Engineer: The target is an N-acetyltransferase from a Trueperaceae bacterium: MSRASSSSEPEVKHNPAQQRFEIVLEEGTAVLVYMKVGDTLIFHHTEVPEALEGKGLASLLAKTGLDFVRENHITAGALCPFVKGYVEKHPEYQDLIKLRH

The starting nanobody, numbered sequentially along its chain, is: QVQLQESGGGLVQAGGSLKLSCTASGLTSSSYLMGWFRQIARKKREFVASILSSSGEINYLDSVKGRFIISRDDAKNTLYLQMNSLKPEDTAVYYCAAIPESELGFVTEDDFYWGQGTQVTVSS

Predicted complex (target, then binder):
């Protein structure tokens, strides 16, 4: 039985050898980079090429990275402002990254 | 209170070397994640290298691998960054940062202790 795949969102690939999540498109590559420290993924860099801005790619990367952390029962940190802002707007991830008041 | 002080920055020609130091005081935990970040002009601070004191686990920014070496001297509470084969694009203010290992997980940059920074300028 074949599975139909959705083409409405670009595919996010996890590249553990390079410690990043990536979306590779003809116009460029968007990345969310982390460092693994013990059982924590610390997201420290988000980059979306200018030609790909405004398409929600950084949000898709953040969602994918945080879902990975949850699915693997590890913890996360956010040294890049985008992931911190994403968690501020998406309370379902605030059990993974605590926001200070 | 934890305080971090960077030193060793300066002007160097492309291909040259510098060694940065970061002296820490007020450390109250048995283990810290310590690291170096850099900021080019008005751009966002970017991660350069880190070391976890308990295991010695090291991470580097890909563009500095093979050129930069992070190390530390536990007896002196000093973190080092040996920077070799320097390029003009390495020009930045370099910041030392630290966070207790027990506070890893659920962290943002606001949870780190930061130094004041040291300027590194690489001329062509």
């Amino acid at each position: 039985m074949s599975r139909a795949s959705s083409s409405s969102e670009p595919e996010v690939k996890h590249n553990p050898a390079q410690q990043r999540f990536e979306i590779v498109l003809e116009e460029g590559t968007a990345v969310l980079v982390y460092m693994k420290v013990g059982d924590t993924l610390i997201f420290h860099h988000t980059e979306v090429p200018e030609a790909l801005e405004g398409k929600g790619l950084a949000s898709l990367l953040a969602k994918t990275g945080l879902d990975f952390v949850r699915e693997n029962h590890i913890t996360a940190g956010a040294l890049c402002p985008f992931v911190k802002g994403y968690v501020e707007k998406h309370p379902e991830y605030q059990d993974l990254i605590k926001l200070r008041h | 209170q934890v305080q971090l002080q960077e030193s060793g920055g300066g002007l160097v020609q492309a291909g040259g070397s510098l060694k940065l130091s970061c002296t820490a005081s007020g450390l109250t935990s048995s283990s810290y994640l310590m690291g170096w970040f850099r900021q080019i002009a008005r751009k966002k601070r970017e991660f350069v290298a880190s070391i976890l004191s308990s295991s010695g686990e090291i991470n580097y920014l890909d563009s500095v691998k093979g050129r930069f070496i992070i190390s530390r001297d536990d007896a002196k509470n000093t973190l080092y960054l040996q920077m070799n084969s320097l390029k003009p694009e390495d020009t930045a203010v370099y910041y030392c940062a630290a966070i207790p290992e027990s506070e890893l997980g659920f962290v943002t940059e606001d949870d780190f202790y930061w130094g004041q920074g040291t300027q590194v300028t690489v001329s062509s």

Analyst: Every structure and every effect on binding here is a computational prediction, not a measurement.

Engineer: Give a verdict on L104F+F106D in CDR3: tighter, looser, or the same?

Analyst: Looser, by prediction. Phe104 settles against target Val37, Thr40 and Ile42, which leucine only grazes. Asp106 gains salt bridges to target Lys98 and Arg100 but gives up phenylalanine's packing on Thr75, Asp95 and Leu96. Neither swap can be blamed alone.

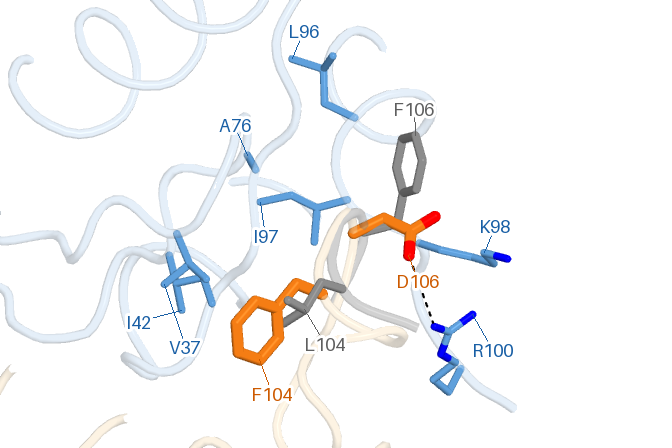
L104F+F106D near target Val37, Ile42, Lys98 and Arg100, with old side chains gray, new ones orange and target residues blue. In every panel, a dashed line is a polar contact in that particular model; some don't hold up in repeat predictions, and the text doesn't count them.

Engineer: How does G105P alter recognition of the target?

Analyst: Predicted recognition improves greatly, and this becomes the parent sequence. Glycine hardly meets the target, whereas proline rests on its Thr75. Binder Leu104 now packs on target Val37 and Ile42, and framework Leu61 on target His45, though binder Leu33 and Glu57 each lose a contact. Proline restricts the backbone, so it may hold CDR3 in a shape that fits.

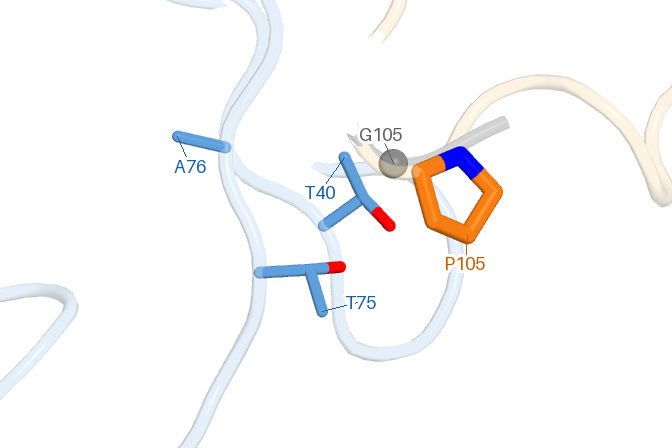
G105P beside target Thr40, Thr75 and Ala76.

Engineer: Is binding enhanced by N59T in CDR2?

Analyst: No, predicted binding is sharply diminished. Threonine keeps the packing on target Met35 but loses asparagine's hydrogen bond to target Gln19, perhaps because its hydroxyl has less reach. Two CDR3 contacts also disappear.

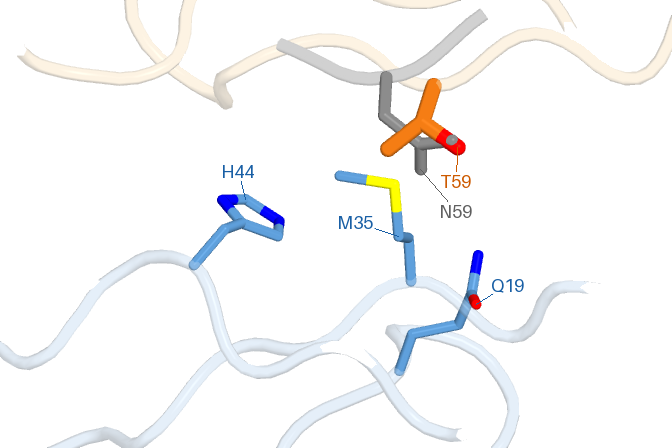
N59T with target Gln19, Met35 and His44.

Engineer: Were the binder to carry E109Q+D110W, how would it fare?

Analyst: Likely far worse than the parent sequence. Both CDR3 acids form salt bridges with target Lys84, and Asp110 also packs on target Arg100. The neutral replacements merely brush the surface, plausibly leaving this basic patch short of partners.

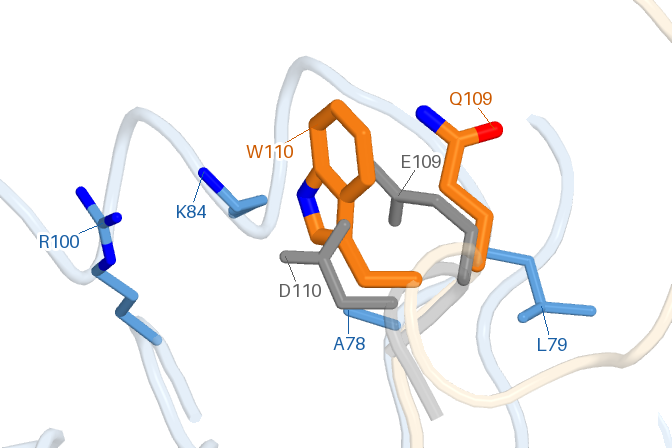
E109Q+D110W near target Leu79, Lys84 and Arg100.

Engineer: Your verdict on E109T?

Analyst: Looser in the model. Threonine trades the salt bridge to target Lys84 for packing on target Leu79, and binder Phe106 loses its backbone hydrogen bond to target Lys98. The charge pair appears worth more than the new packing.

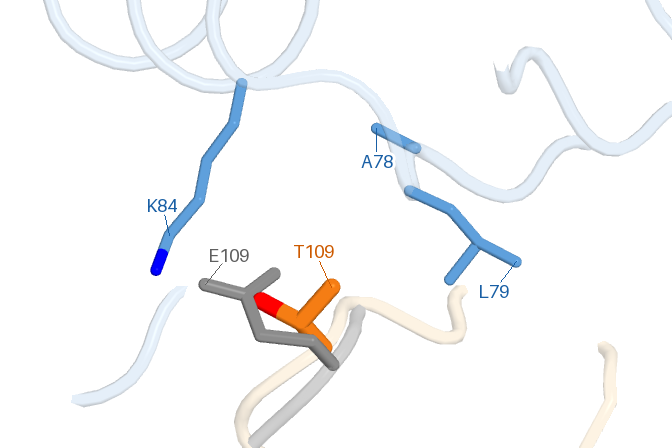
E109T with target Ala78, Leu79 and Lys84.

Engineer: How does D110E affect recognition?

Analyst: It is predicted to worsen. Glutamate still pairs with target Lys84, but the packing on target Arg100 goes, as does binder Glu109's salt bridge. The charge is identical, so the extra methylene probably disturbs an arrangement that lets both acids share one lysine.

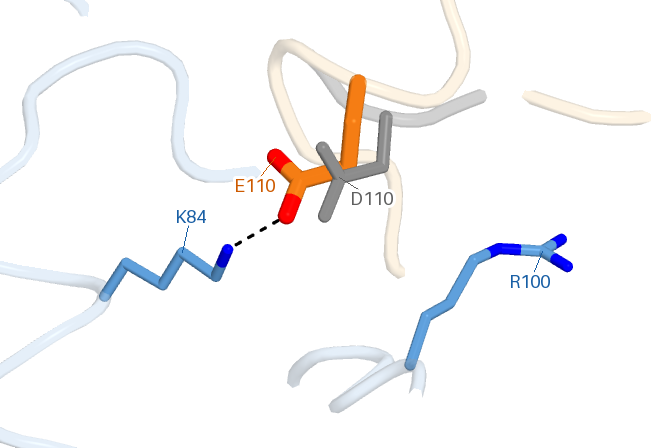
D110E with target Lys84 and Arg100.

Engineer: Does F106D alone enhance binding?

Analyst: No, modelled binding is diminished. Aspartate keeps the backbone hydrogen bond to target Ala76 but loses the one to Lys98, along with packing on Thr75 and Leu96. It forms no salt bridge this time, and binder Glu109 loses its own. A carboxylate may be poorly suited to this partly nonpolar spot.

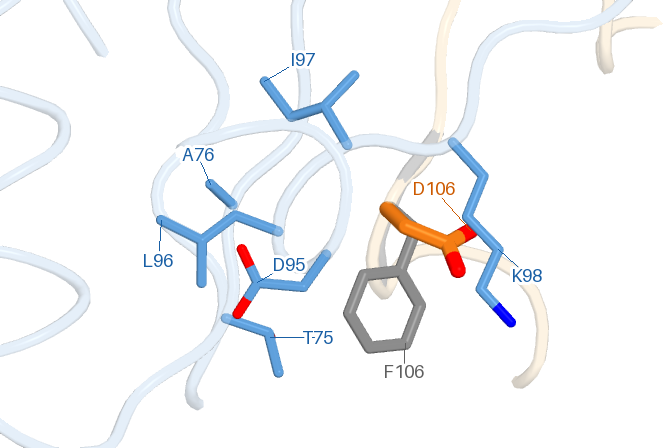
F106D with target Thr75, Ala76, Leu96 and Lys98.

Engineer: How would P105H+F112L fare?

Analyst: Likely worse than the parent sequence. His105 still touches target Thr75, and Leu112, also in CDR3, still packs on target Leu79. But the Leu61 contact with target His45 and the Leu104 contact with target Ile42, both gained with proline, vanish. That suggests a shifted loop, although either swap could contribute.

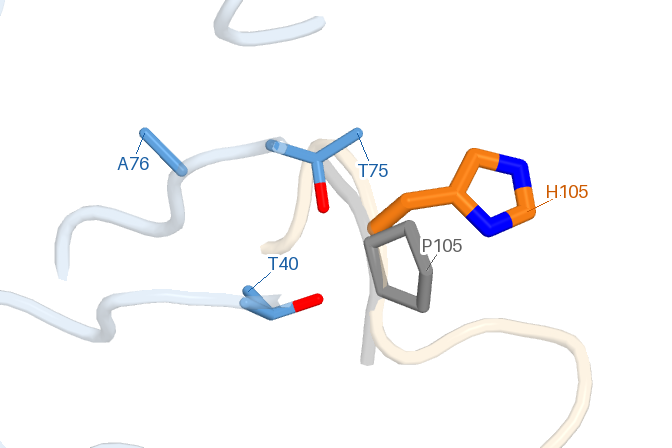
P105H beside target Thr40, Thr75 and Ala76.

Engineer: N59S+V107W: tighter, looser, or the same?

Analyst: Much looser, the prediction says. Serine, like threonine, misses target Gln19. In CDR3, Val107's backbone hydrogen bond to target Ala78 goes as tryptophan packs on target Ile97 and Leu99, and binder Phe106 loses its bond to target Ala76. The bulky ring may pull the loop off that strand, but its effect cannot be separated from serine's.

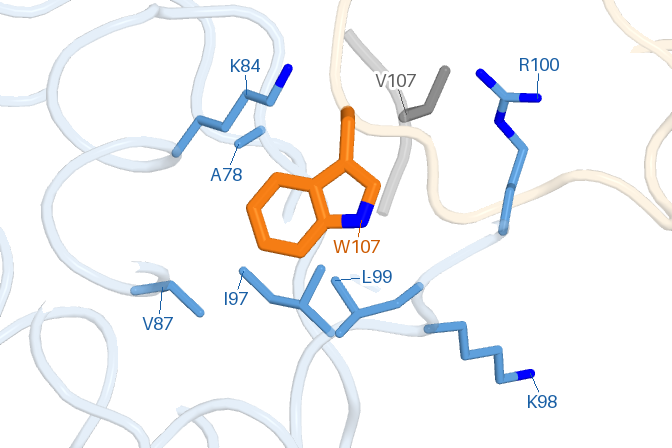
V107W with target Ala78, Ile97 and Leu99, the old binder laid onto the new pose.

Engineer: What does P105Q do to recognition?

Analyst: Computed recognition worsens greatly. Glutamine still packs on target Thr75, yet binder Leu61, Leu104 and Phe106 lose the same contacts as in the histidine candidate. This single swap supports the idea that proline matters more for loop shape than for what it touches.

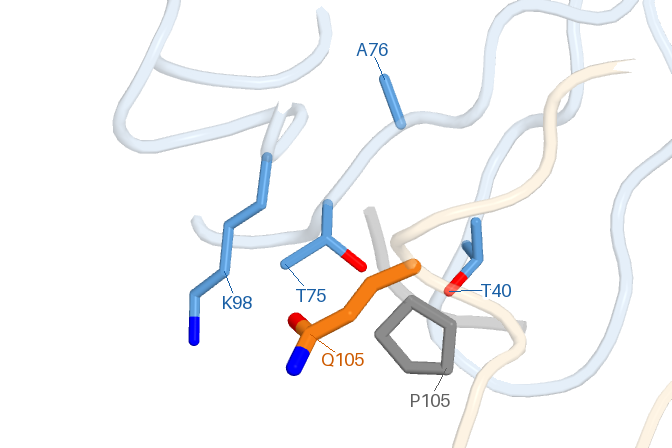
P105Q with target Thr40, Thr75, Ala76 and Lys98.

Engineer: Is binding enhanced by E57Q in CDR2?

Analyst: Yes, it is predicted to be, and this candidate becomes the parent sequence. Glutamate only skims target Gln19 and Lys36, whereas glutamine hydrogen-bonds to the Lys36 backbone. An amide can donate to a backbone carbonyl and a carboxylate cannot, which may explain the gain.

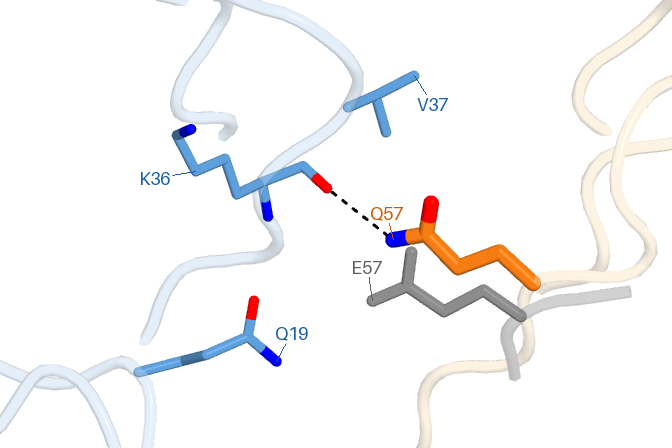
E57Q with target Gln19, Lys36 and Val37.

Engineer: Were it to carry Q57I+D111Q, how would it do?

Analyst: Likely far worse than the parent sequence. Isoleucine's side chain cannot hydrogen-bond, so the link to target Lys36 goes. In CDR3, Gln111 gives up aspartate's salt bridge to target Arg100. Two polar anchors are lost together, and their shares are unknown.

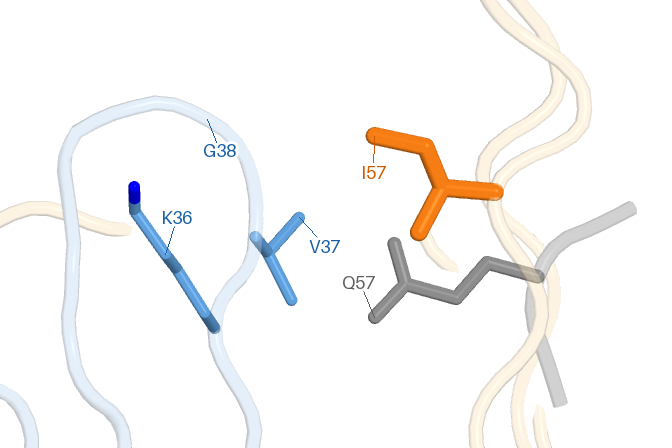
Q57I beside target Lys36, Val37 and Gly38.

Engineer: Give a verdict on F106G+F112M.

Analyst: Tighter, by prediction, so both swaps enter the parent sequence. Glycine sheds the ring's packing on target Thr75, Leu96, Ile97 and Lys98, but keeps both backbone hydrogen bonds, to Ala76 and Lys98. Met112 takes over the packing on target Leu79, and binder Val107 joins it. The ring is apparently dispensable, though neither swap earns the credit alone.

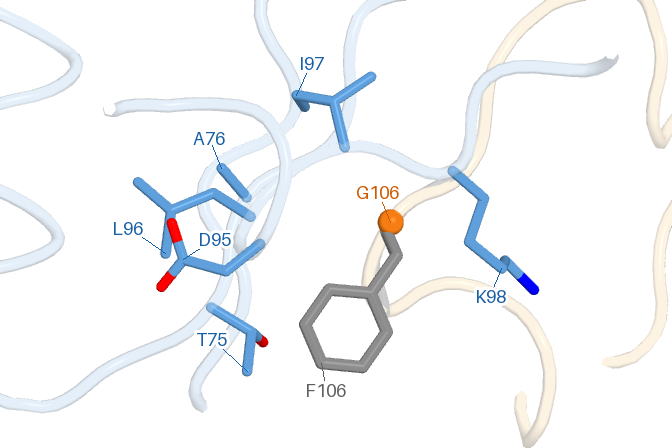
F106G with target Thr75, Ala76, Leu96, Ile97 and Lys98.

Engineer: How does L104F by itself alter recognition?

Analyst: Recognition worsens in the model. Phenylalanine adds target Thr40 to leucine's contacts with Val37 and Ile42, but binder Val107 comes off target Leu79. The larger ring may nudge the loop out of place.

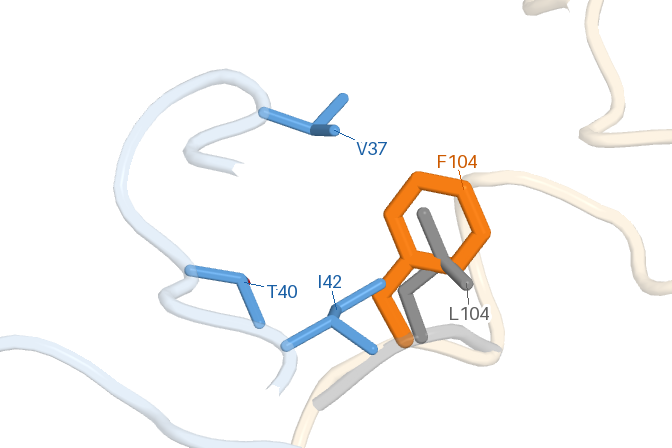
L104F against target Val37, Thr40 and Ile42.

Engineer: Does P105L+E109K enhance binding?

Analyst: No, expected binding drops steeply. Leu105 leaves target Thr75 and makes only glancing contacts. Lys109 finds no stable partner, where glutamate pairs with target Lys84. Losing proline's constraint and bringing like charges together could each hurt.

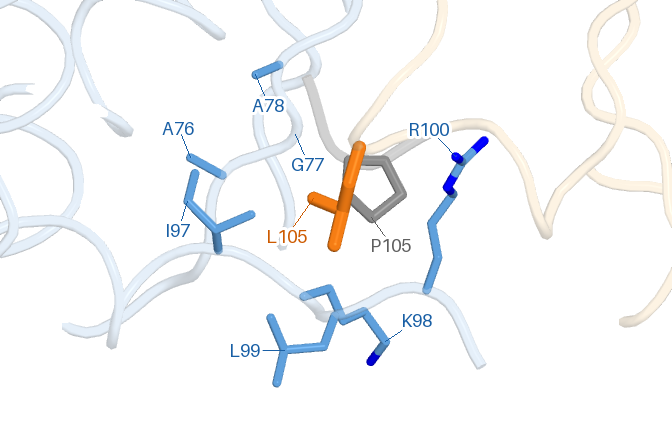
P105L near target Ala76, Ile97, Lys98 and Leu99, the old binder laid onto the new pose.

Engineer: How would the binder fare with L104Q?

Analyst: Likely far worse than the parent sequence. Leucine sits on the nonpolar target residues Val37 and Ile42, which presumably suit a polar amide badly. The predicted pose is too uncertain to describe any new contacts.

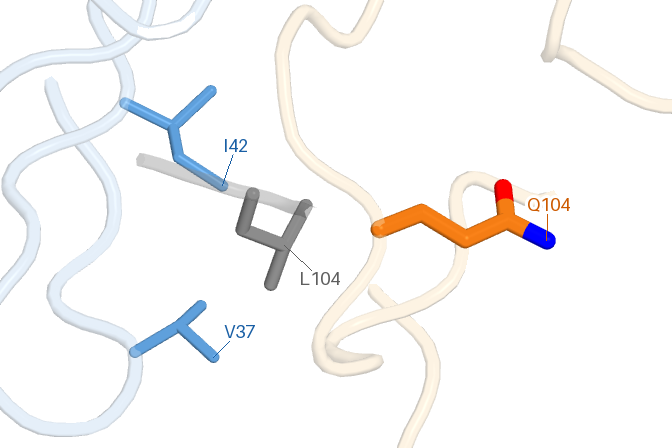
L104Q with target Val37 and Ile42.

Engineer: And G106W: tighter, looser, or the same?

Analyst: Looser, as computed. Tryptophan keeps both backbone hydrogen bonds and adds packing on target Thr75, Leu96 and Lys98, so the contacts don't explain the decline.

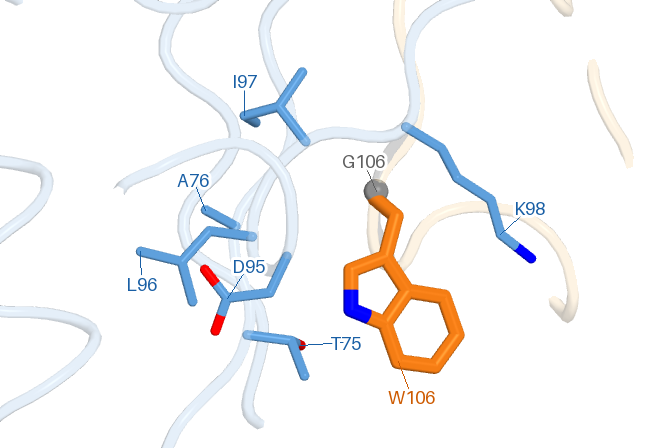
G106W with target Thr75, Ala76, Leu96 and Lys98.

Engineer: Which design is best overall?

Analyst: The one carrying E57Q+G105P+F106G+F112M, which has a confidently modelled interface and is predicted to bind far better than the start: QVQLQESGGGLVQAGGSLKLSCTASGLTSSSYLMGWFRQIARKKREFVASILSSSGQINYLDSVKGRFIISRDDAKNTLYLQMNSLKPEDTAVYYCAAIPESELPGVTEDDMYWGQGTQVTVSS

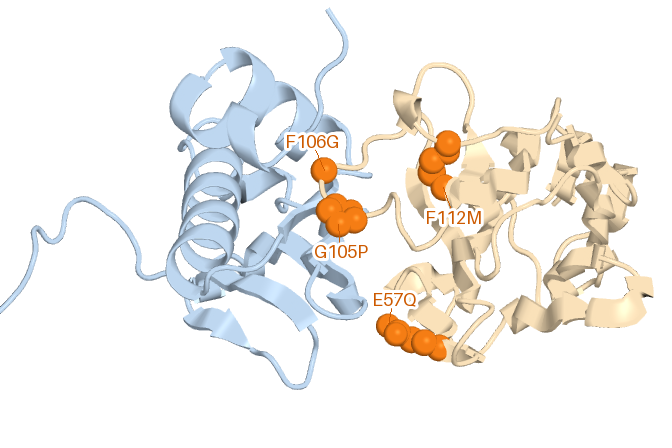
The whole final complex, with the target pale blue, the binder pale orange and side chains that differ from the start as orange spheres.

Engineer: What does this target want from a binder?

Analyst: The predictions favor a CDR3 whose backbone, at positions 106 and 107, hydrogen-bonds to target Ala76, Ala78 and Lys98. They favor proline at 105, glycine at 106 and valine at 107, with leucine at 104 on target Val37 and Ile42. Methionine at 112, tested only alongside Gly106, covers target Leu79.

The target's Lys84 and Arg100 are best met by acids: Glu109, Asp110 and Asp111. In CDR2, the predictions favor glutamine at 57 for the target's Lys36 backbone, and asparagine at 59 on target Met35, although the final model no longer shows its bond to Gln19. Framework Phe37, Lys44, Phe47 and Leu61 add packing but go untested.

The predictions argue against replacing the proline, removing the acids or lengthening Asp110, putting a polar residue at 104, or placing aspartate at 106. They also disfavor phenylalanine at 104 and tryptophan at 106, where touching more of the target gives weaker predicted binding.